Side-chain swaps in a minibinder against a bacterial NTF2 family protein

The starting design was a helical minibinder of 94 residues that laid its first helix across the loops and a helix of its target, a bacterial nuclear transport factor 2 (NTF2) family protein. All structures and binding outcomes here were computed, not measured in an experiment.

Target: MFFQSAQGATPKDNAALVTDYLHALFFDKDLNAVEQYWGTQMIQHNPTLPDGHAVLRQIIGKLGPDFKYEQGLTMNKGNFVMVHGRYTGWGPKPMVGVDIFRIENGKVVEHWDVLQEEVPADKSPNGHAMFPAK

Starting binder: SEEERQLLKAKYSAPSIIFIFTIFIGSDDVDDADRAELRELRDRLARKVEDKLRSGTLTSSEMDALIRGADDLLAAPEITAELVIRIQRDVLAQ

Co-folded model of the target and the binder:
């Protein structure tokens, strides 16, 4: 019996849902997480990626030892979850930024991001790290 | 306009290419001995495109190569070294 549990999808549980999704996706590298957590509609606002989950599934299948994701401050408002994070092996340099997810009926249905290249604290004019926010 | 649409599409095609290349180069499909060379080629491509976007000198043929390369990568049933090298060659040769 396949359930995507709707009871885990209340607004106050949405941050937990996204945390579980990101762990399954980036730590476990579980290809089933793409289909398990996304709705039939997958609206992508990152201009480098198409709508739908096919390209994401290919990407997750290729994540190797170079790749690392670190989840930071996670907050939700209504059906939206914002996650501060750090990506290694996602581009030529480490990147820090925010992923935004909209949740509908216990499923991730829409994604935005804002990412920028990390400047480490010892090379930053202000001397402060970009990640984590705590 | 059609020219503005082509430029915008090309502008975002390059990051798609760089992203997919980065994922591929870091994967178990690539031997450690080959990684440094492939990273250098990726970085050359990224630098060329960045310089041309900044200077406003990206040609229509360069834009087409970027758009085609990104489309091929996103549509491919499997990302392979042959595909990655071919796209790098096509974009760098423009």
């Amino acid at each position: 019996m396949f359930f995507q549990s709707a009871q885990g999808a209340t607004p106050k549980d949405n941050a937990a849902l996204v945390t579980d999704y990101l762990h399954a996706l980036f730590f476990d590298k579980d290809l089933n997480a793409v289909e398990q957590y996304w709705g039939t509609q997958m609206i992508q606002h990152n201009p480098t990626l198409p709508d739908g989950h096919a390209v994401l599934r290919q990407i997750i299948g290729k994540l190797g030892p170079d790749f690392k994701y670190e989840q930071g401050l996670t907050m939700n408002k209504g059906n939206f979850v914002m996650v501060h994070g750090r990506y290694t092996g996602w581009g030529p340099k480490p990147m820090v930024g925010v992923d935004i997810f909209r949740i509908e009926n216990g499923k991730v249905v829409e994604h935005w991001d804002v990412l920028q290249e990390e400047v480490p604290a010892d090379k930053s004019p202000n001397g402060h790290a970009m990640f984590p926010a705590k | 306009s059609e020219e503005e649409r082509q430029l915008l599409k090309a502008k975002y095609s390059a990051p798609s290419i760089i992203f997919i290349f980065t994922i591929f180069i870091g994967s178990d499909d690539v031997d450690d001995a080959d990684r440094a060379e492939l990273r250098e080629l990726r970085d050359r491509l990224a630098r060329k495109v960045e310089d041309k976007l900044r200077s406003g000198t990206l040609t229509s043929s360069e834009m087409d190569a970027l758009i085609r390369g990104a489309d091929d990568l996103l549509a491919a049933p499997e990302i392979t070294a042959e595909l990655v090298i071919r796209i790098q060659r096509d974009v760098l040769a423009q």

That first helix reached from the target's Pro47 and Thr48 to its Trp90, Gly91 and Pro92. Two binder loops met the target's Lys62 and Gln58, and the third helix covered its Pro50 and Val55. Each design was made from and compared with the best so far, called the reference.

The first design swapped Thr22 to Asn and Glu78 to Asp. The threonine had rested on target Trp90 and Gly91, while the glutamate grazed Gln58 and Lys62. Predictions suggested about the same binding, so the start remained the reference. Asp78 formed a salt bridge with target Lys62, perhaps offsetting the looser fit of Asn22 and lost contacts with target Pro92 and Asp66.

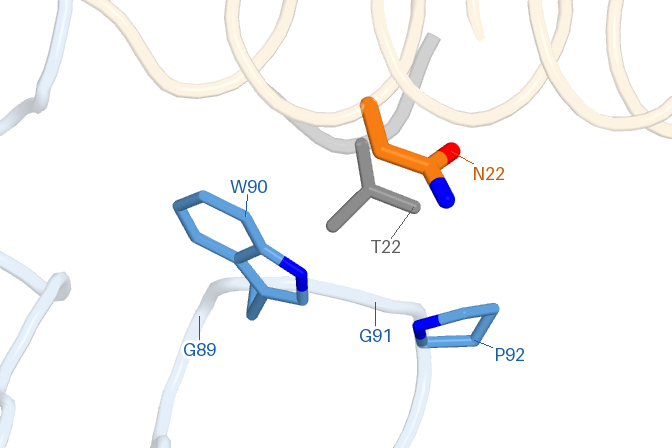
Thr22 to Asn, with the old side chain in gray, the new one in orange and target Gly89 through Pro92 in blue. Throughout, dashed lines are the polar contacts of just the one model drawn; the text goes by what most predictions agree on, which may be fewer bonds.

Next came Phe19 to Met and Phe24 to Leu. Phe19 had sat against target Leu49, Ile59 and Trp90, and Phe24 had no lasting contact. With these swaps, the binder was predicted to hold the target more firmly, and it became the reference. Met19 kept only the Trp90 contact, and Leu24 brushed target Lys62. The contacts did not explain the gain.

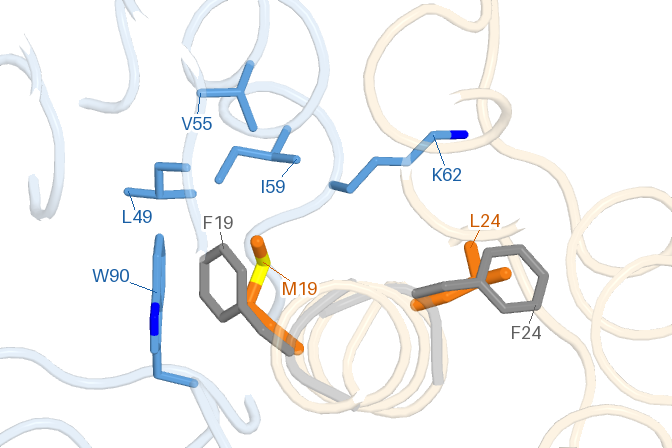
Phe19 to Met and Phe24 to Leu, with target Leu49, Ile59, Lys62 and Trp90.

Thr22 to Val and Ala76 to Asn changed a side chain lying along target Gly89 through Gly91 and a residue whose backbone hydrogen-bonded to target Gln58. The pair likely disfavored complex formation and was dropped. Both positions kept their contacts, but binder Ser27 and Asp29 let go of target Lys62, and binder Arg42 left Pro92, which may have been the cost.

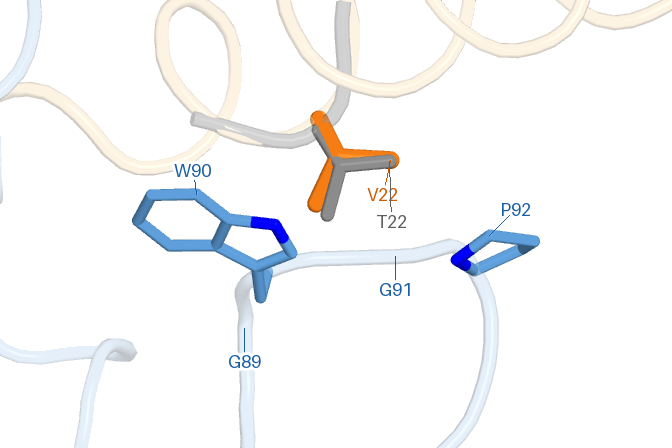
Thr22 to Val beside target Gly89 through Pro92.

Another design combined Phe21 to Ala with Leu74 to Phe. Phe21 had no regular partner on the target, whereas Leu74 covered its Pro50 and Val55 and made a backbone bond to its Gln58. The computed verdict was better binding, and both swaps entered the reference. Phe74 covered the same nonpolar patch, and binder Ser27 gained a hydrogen bond to the backbone of target Lys62. This comparison could not separate the two swaps.

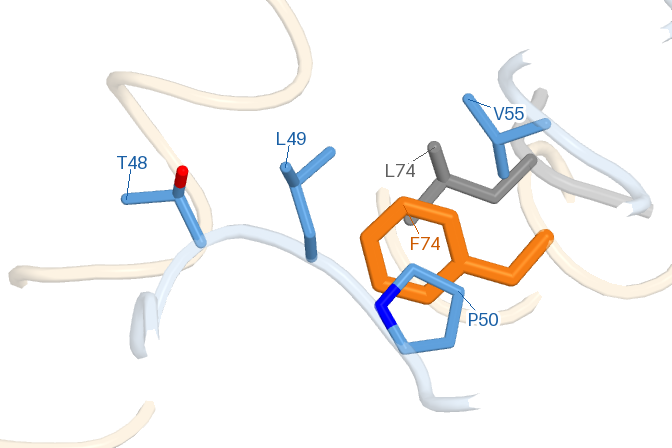
Leu74 to Phe near target Pro50 and Val55.

Tyr12 to Ala and Arg42 to Phe replaced residues that leaned on target Pro47 and Pro92, respectively. Once they were introduced, the predicted interaction weakened sharply, and neither was kept. The binder could not be placed reliably. Aromatic rings pack well against proline, so losing the tyrosine may have mattered, though either swap could have been responsible.

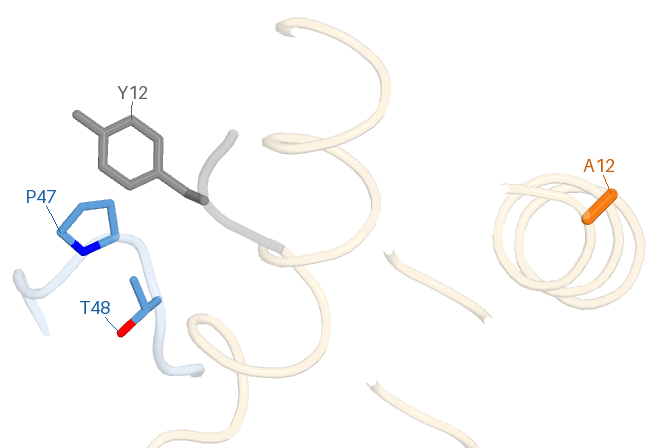
Tyr12 to Ala, laid onto the reference pose near target Pro47 and Thr48.

Ser27 to Tyr changed only the loop residue that nestled against target Lys62 and bonded to its backbone. Honestly, in the prediction this looked like a big step backward, and the serine stayed. No dependable complex emerged. A bulky ring probably could not fit where the short serine placed its hydroxyl.

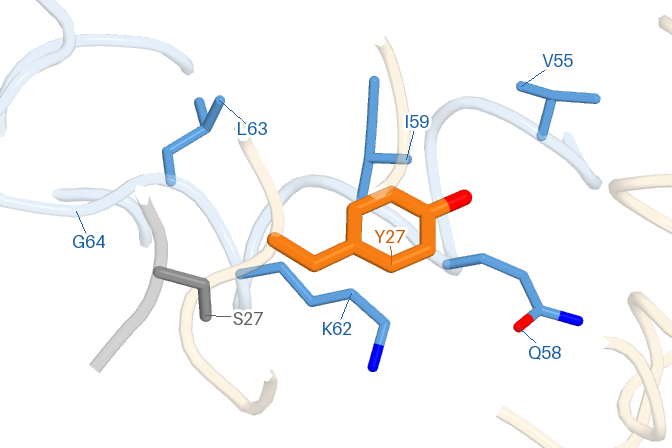
Ser27 to Tyr, overlaid on the reference pose near target Ile59, Lys62 and Leu63.

Asp28 to Thr came with Ile79 to Leu. Asp28 had touched target Pro65, and Ile79 had met target Gln58 through packing and a backbone hydrogen bond. Modelling suggested much poorer binding, and the pair was set aside. Without a trustworthy pose, there were no contacts to show which swap mattered.

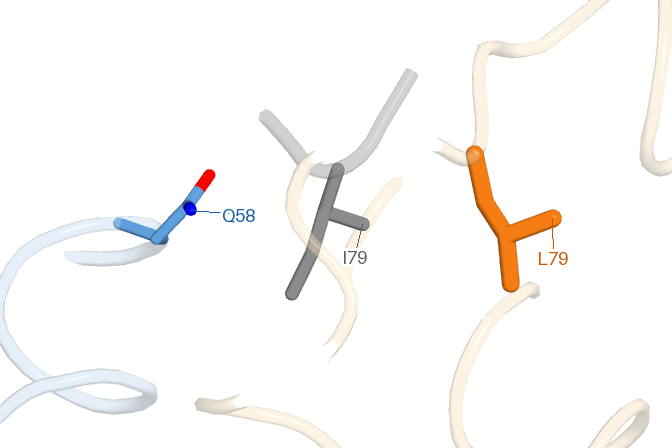
Ile79 to Leu, laid onto the reference pose beside target Gln58.

Pro77 to Thr altered another residue whose backbone bonded to target Gln58. With it, the modelled binder held the target far less firmly, so the proline remained. The variant had no convincing placement. Proline restricts backbone motion and may have held this loop in shape for bonding.

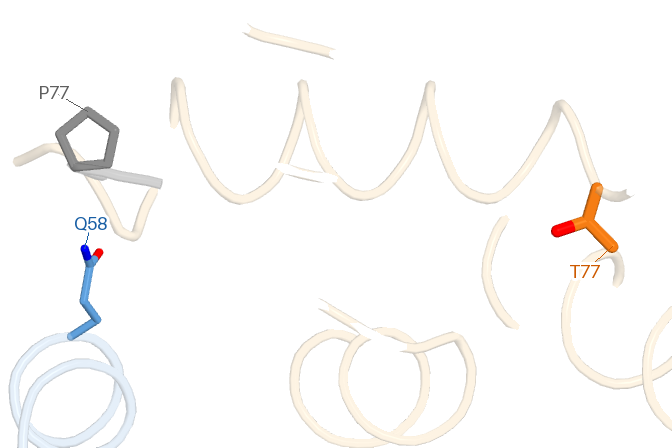
Pro77 to Thr, overlaid on the reference pose beside target Gln58.

Tyr12 to Trp enlarged the ring resting on target Pro47. It likely left complex formation about as it was, and was not adopted. The tryptophan also reached target Thr48, while binder Ile23 lost target Ile59 and binder Ala76 lost its bond to Gln58. Either aromatic ring seemed to serve here.

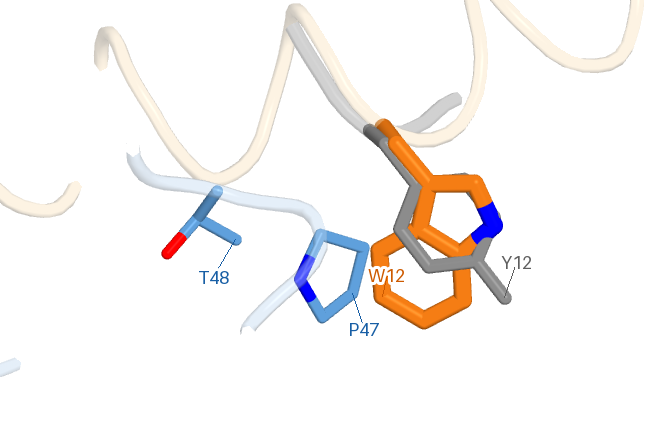
Tyr12 to Trp beside target Pro47 and Thr48.

Met19 to Arg and Glu78 to Tyr replaced a residue pressed against target Trp90 and one that skimmed target Gln58. By the computed assessment, the pair made binding far worse, and it was discarded. The pose was uncertain, but a charge in the nonpolar surroundings of position 19 was a plausible cause.

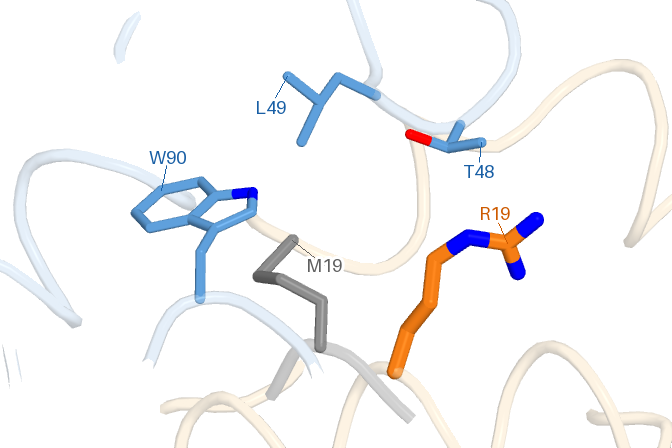
Met19 to Arg, laid onto the reference pose near target Thr48, Leu49 and Trp90.

Thr22 to His was paired with Ile79 to Leu, changing the residues on target Gly89 through Gly91 and on target Gln58. Once both were in, the predicted interaction persisted about unaltered, and the reference stood. His22 kept the threonine's partners, reached target Pro92 and bonded to the backbone of Gly91, perhaps balancing packing lost by binder Ile18, Ile23 and Arg42. Leu79 still lay on Gln58. Its tolerance here cast some suspicion on the earlier Asp28 swap.

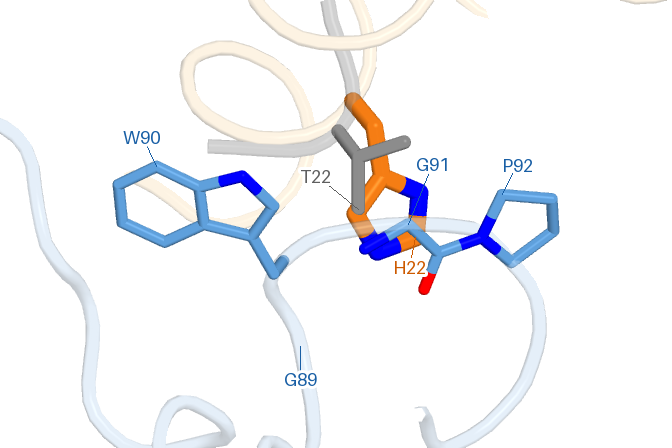
Thr22 to His beside target Gly89 through Pro92.

Ser27 to Thr and Phe74 to Glu altered the contacts with target Lys62 and with target Pro50 and Val55. This mutant looked like a major predicted setback and was not kept. No reliable pose was found. A carboxylate would suit that nonpolar patch poorly, and threonine's extra methyl might also have crowded the loop.

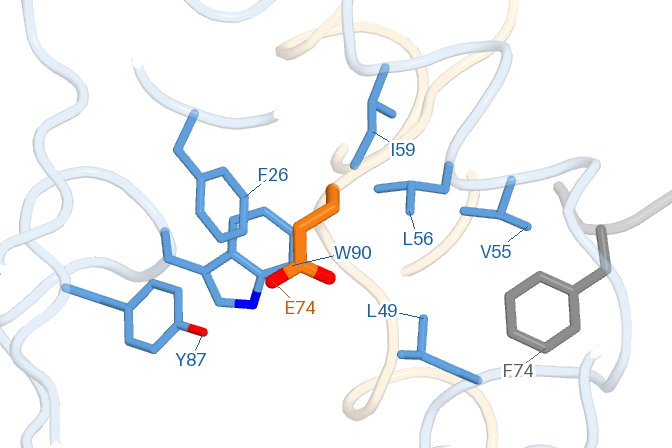
Phe74 to Glu, overlaid on the reference pose near target Leu49, Val55, Ile59 and Trp90.

Thr22 to Asn was then tried alone, again replacing the side chain along the target's Trp90 loop. The calculation suggested far poorer binding, and threonine stayed. Asn22 held only target Gly91, and contacts with target Thr48 and Gln58 were lost elsewhere. The more polar amide probably packed poorly on Trp90. In the first design, Asp78 or the different background may have masked that cost.

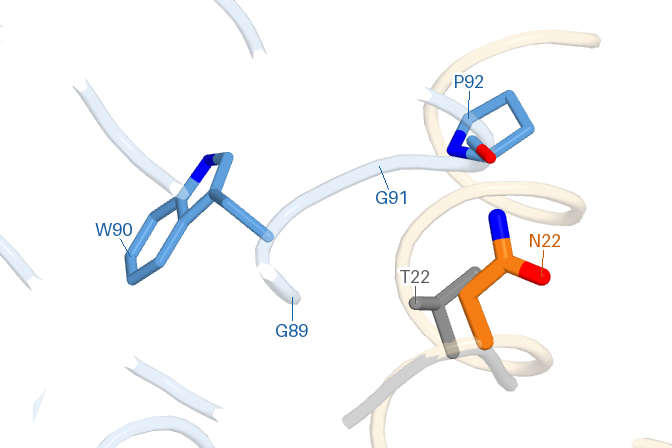
Thr22 to Asn beside target Gly89 through Pro92.

Phe74 to Leu restored the original residue over target Pro50 and Val55. With it, the binder was expected to hold the target about as firmly, and the reference kept Phe74. Leucine covered the same patch, so the ring appeared dispensable, hinting that Phe21 to Ala had contributed to the earlier gain.

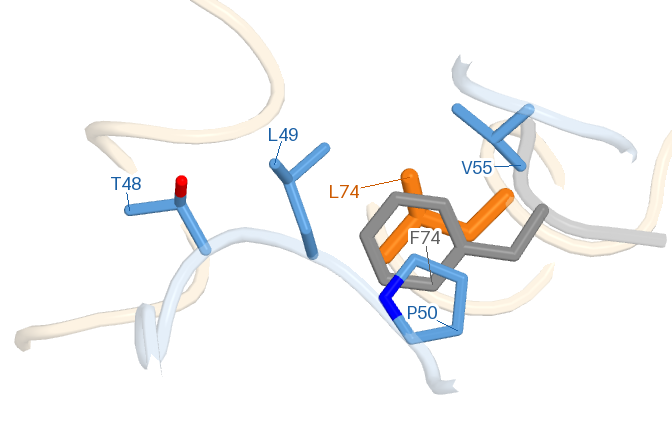
Phe74 to Leu near target Pro50 and Val55.

Pro15 to Lys changed a first-helix residue that touched target Thr48. The swap was predicted to favor complex formation and joined the reference. Lys15 kept that contact without forming a salt bridge. Binder Met19 reached target Leu49, and binder Ile79 added a backbone bond to target Lys62. Removing a proline may have let the helix settle more regularly.

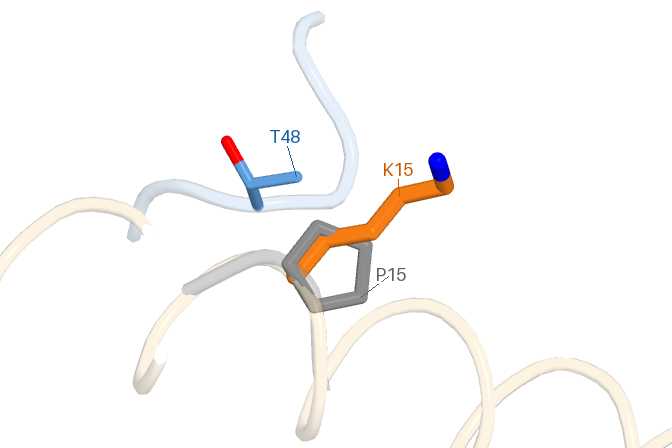
Pro15 to Lys beside target Thr48.

Leu24 to Ala and Asp28 to Leu replaced residues that now rested on target Lys62 and Pro65. The modelled verdict was worse binding, and the reference was unchanged. Leu28 still met Pro65, but Ala24 fell out of contact and binder Ser27 lost its hydrogen bond, pointing to a looser fit around target Lys62.

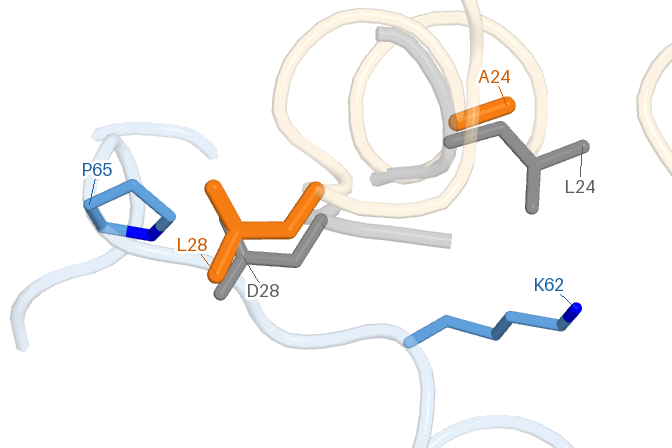
Leu24 to Ala and Asp28 to Leu, with target Lys62 and Pro65.

Thr22 to Met and Glu78 to Gln changed the residue on target Gly89 through Gly91 and the one grazing target Gln58. Once they were introduced, the computed interaction weakened, and neither was retained. Gln78 remained peripheral, while Met22 shifted to target Gly91 and Pro92. Binder Ile18 and Arg42 lost Pro92, possibly displaced by the longer side chain.

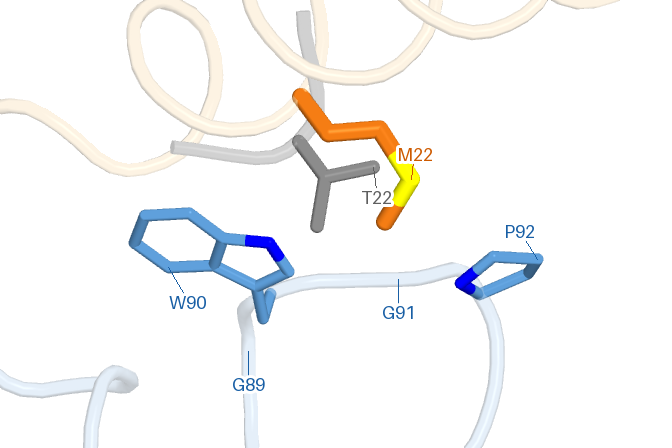
Thr22 to Met beside target Gly89 through Pro92.

The best design overall carried Pro15 to Lys, Phe19 to Met, Phe21 to Ala, Phe24 to Leu and Leu74 to Phe. Its predicted binding was far better than the start's, and its interface was modelled with confidence.

Final binder: SEEERQLLKAKYSAKSIIMIATILIGSDDVDDADRAELRELRDRLARKVEDKLRSGTLTSSEMDALIRGADDLFAAPEITAELVIRIQRDVLAQ

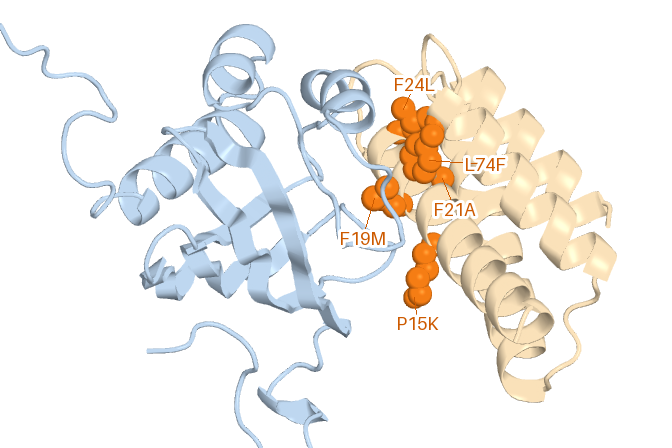
The final complex, with the target pale blue, the binder pale orange and side chains that differ from the start as orange spheres.

For this target, the predictions favored a largely nonpolar face on the binder's first helix: an aromatic ring at 12 against target Pro47, lysine over proline at 15, and Met19 and Ile23 around target Trp90. Binder position 22 was best left as threonine, although histidine was tolerated in a paired swap. Position 74 suited leucine or phenylalanine over target Pro50 and Val55. Around target Lys62, the preferred binder had Leu24 and a small, hydrogen-bonding Ser27, while Pro77 and Ile79 offered their backbones to target Gln58.

The predictions argued most directly against asparagine at binder position 22, tyrosine at 27 and threonine at 77. With less certainty, because the swaps came in pairs, they also disfavored arginine at 19, glutamate at 74, valine or methionine at 22, and trimming 12 or 24 to alanine.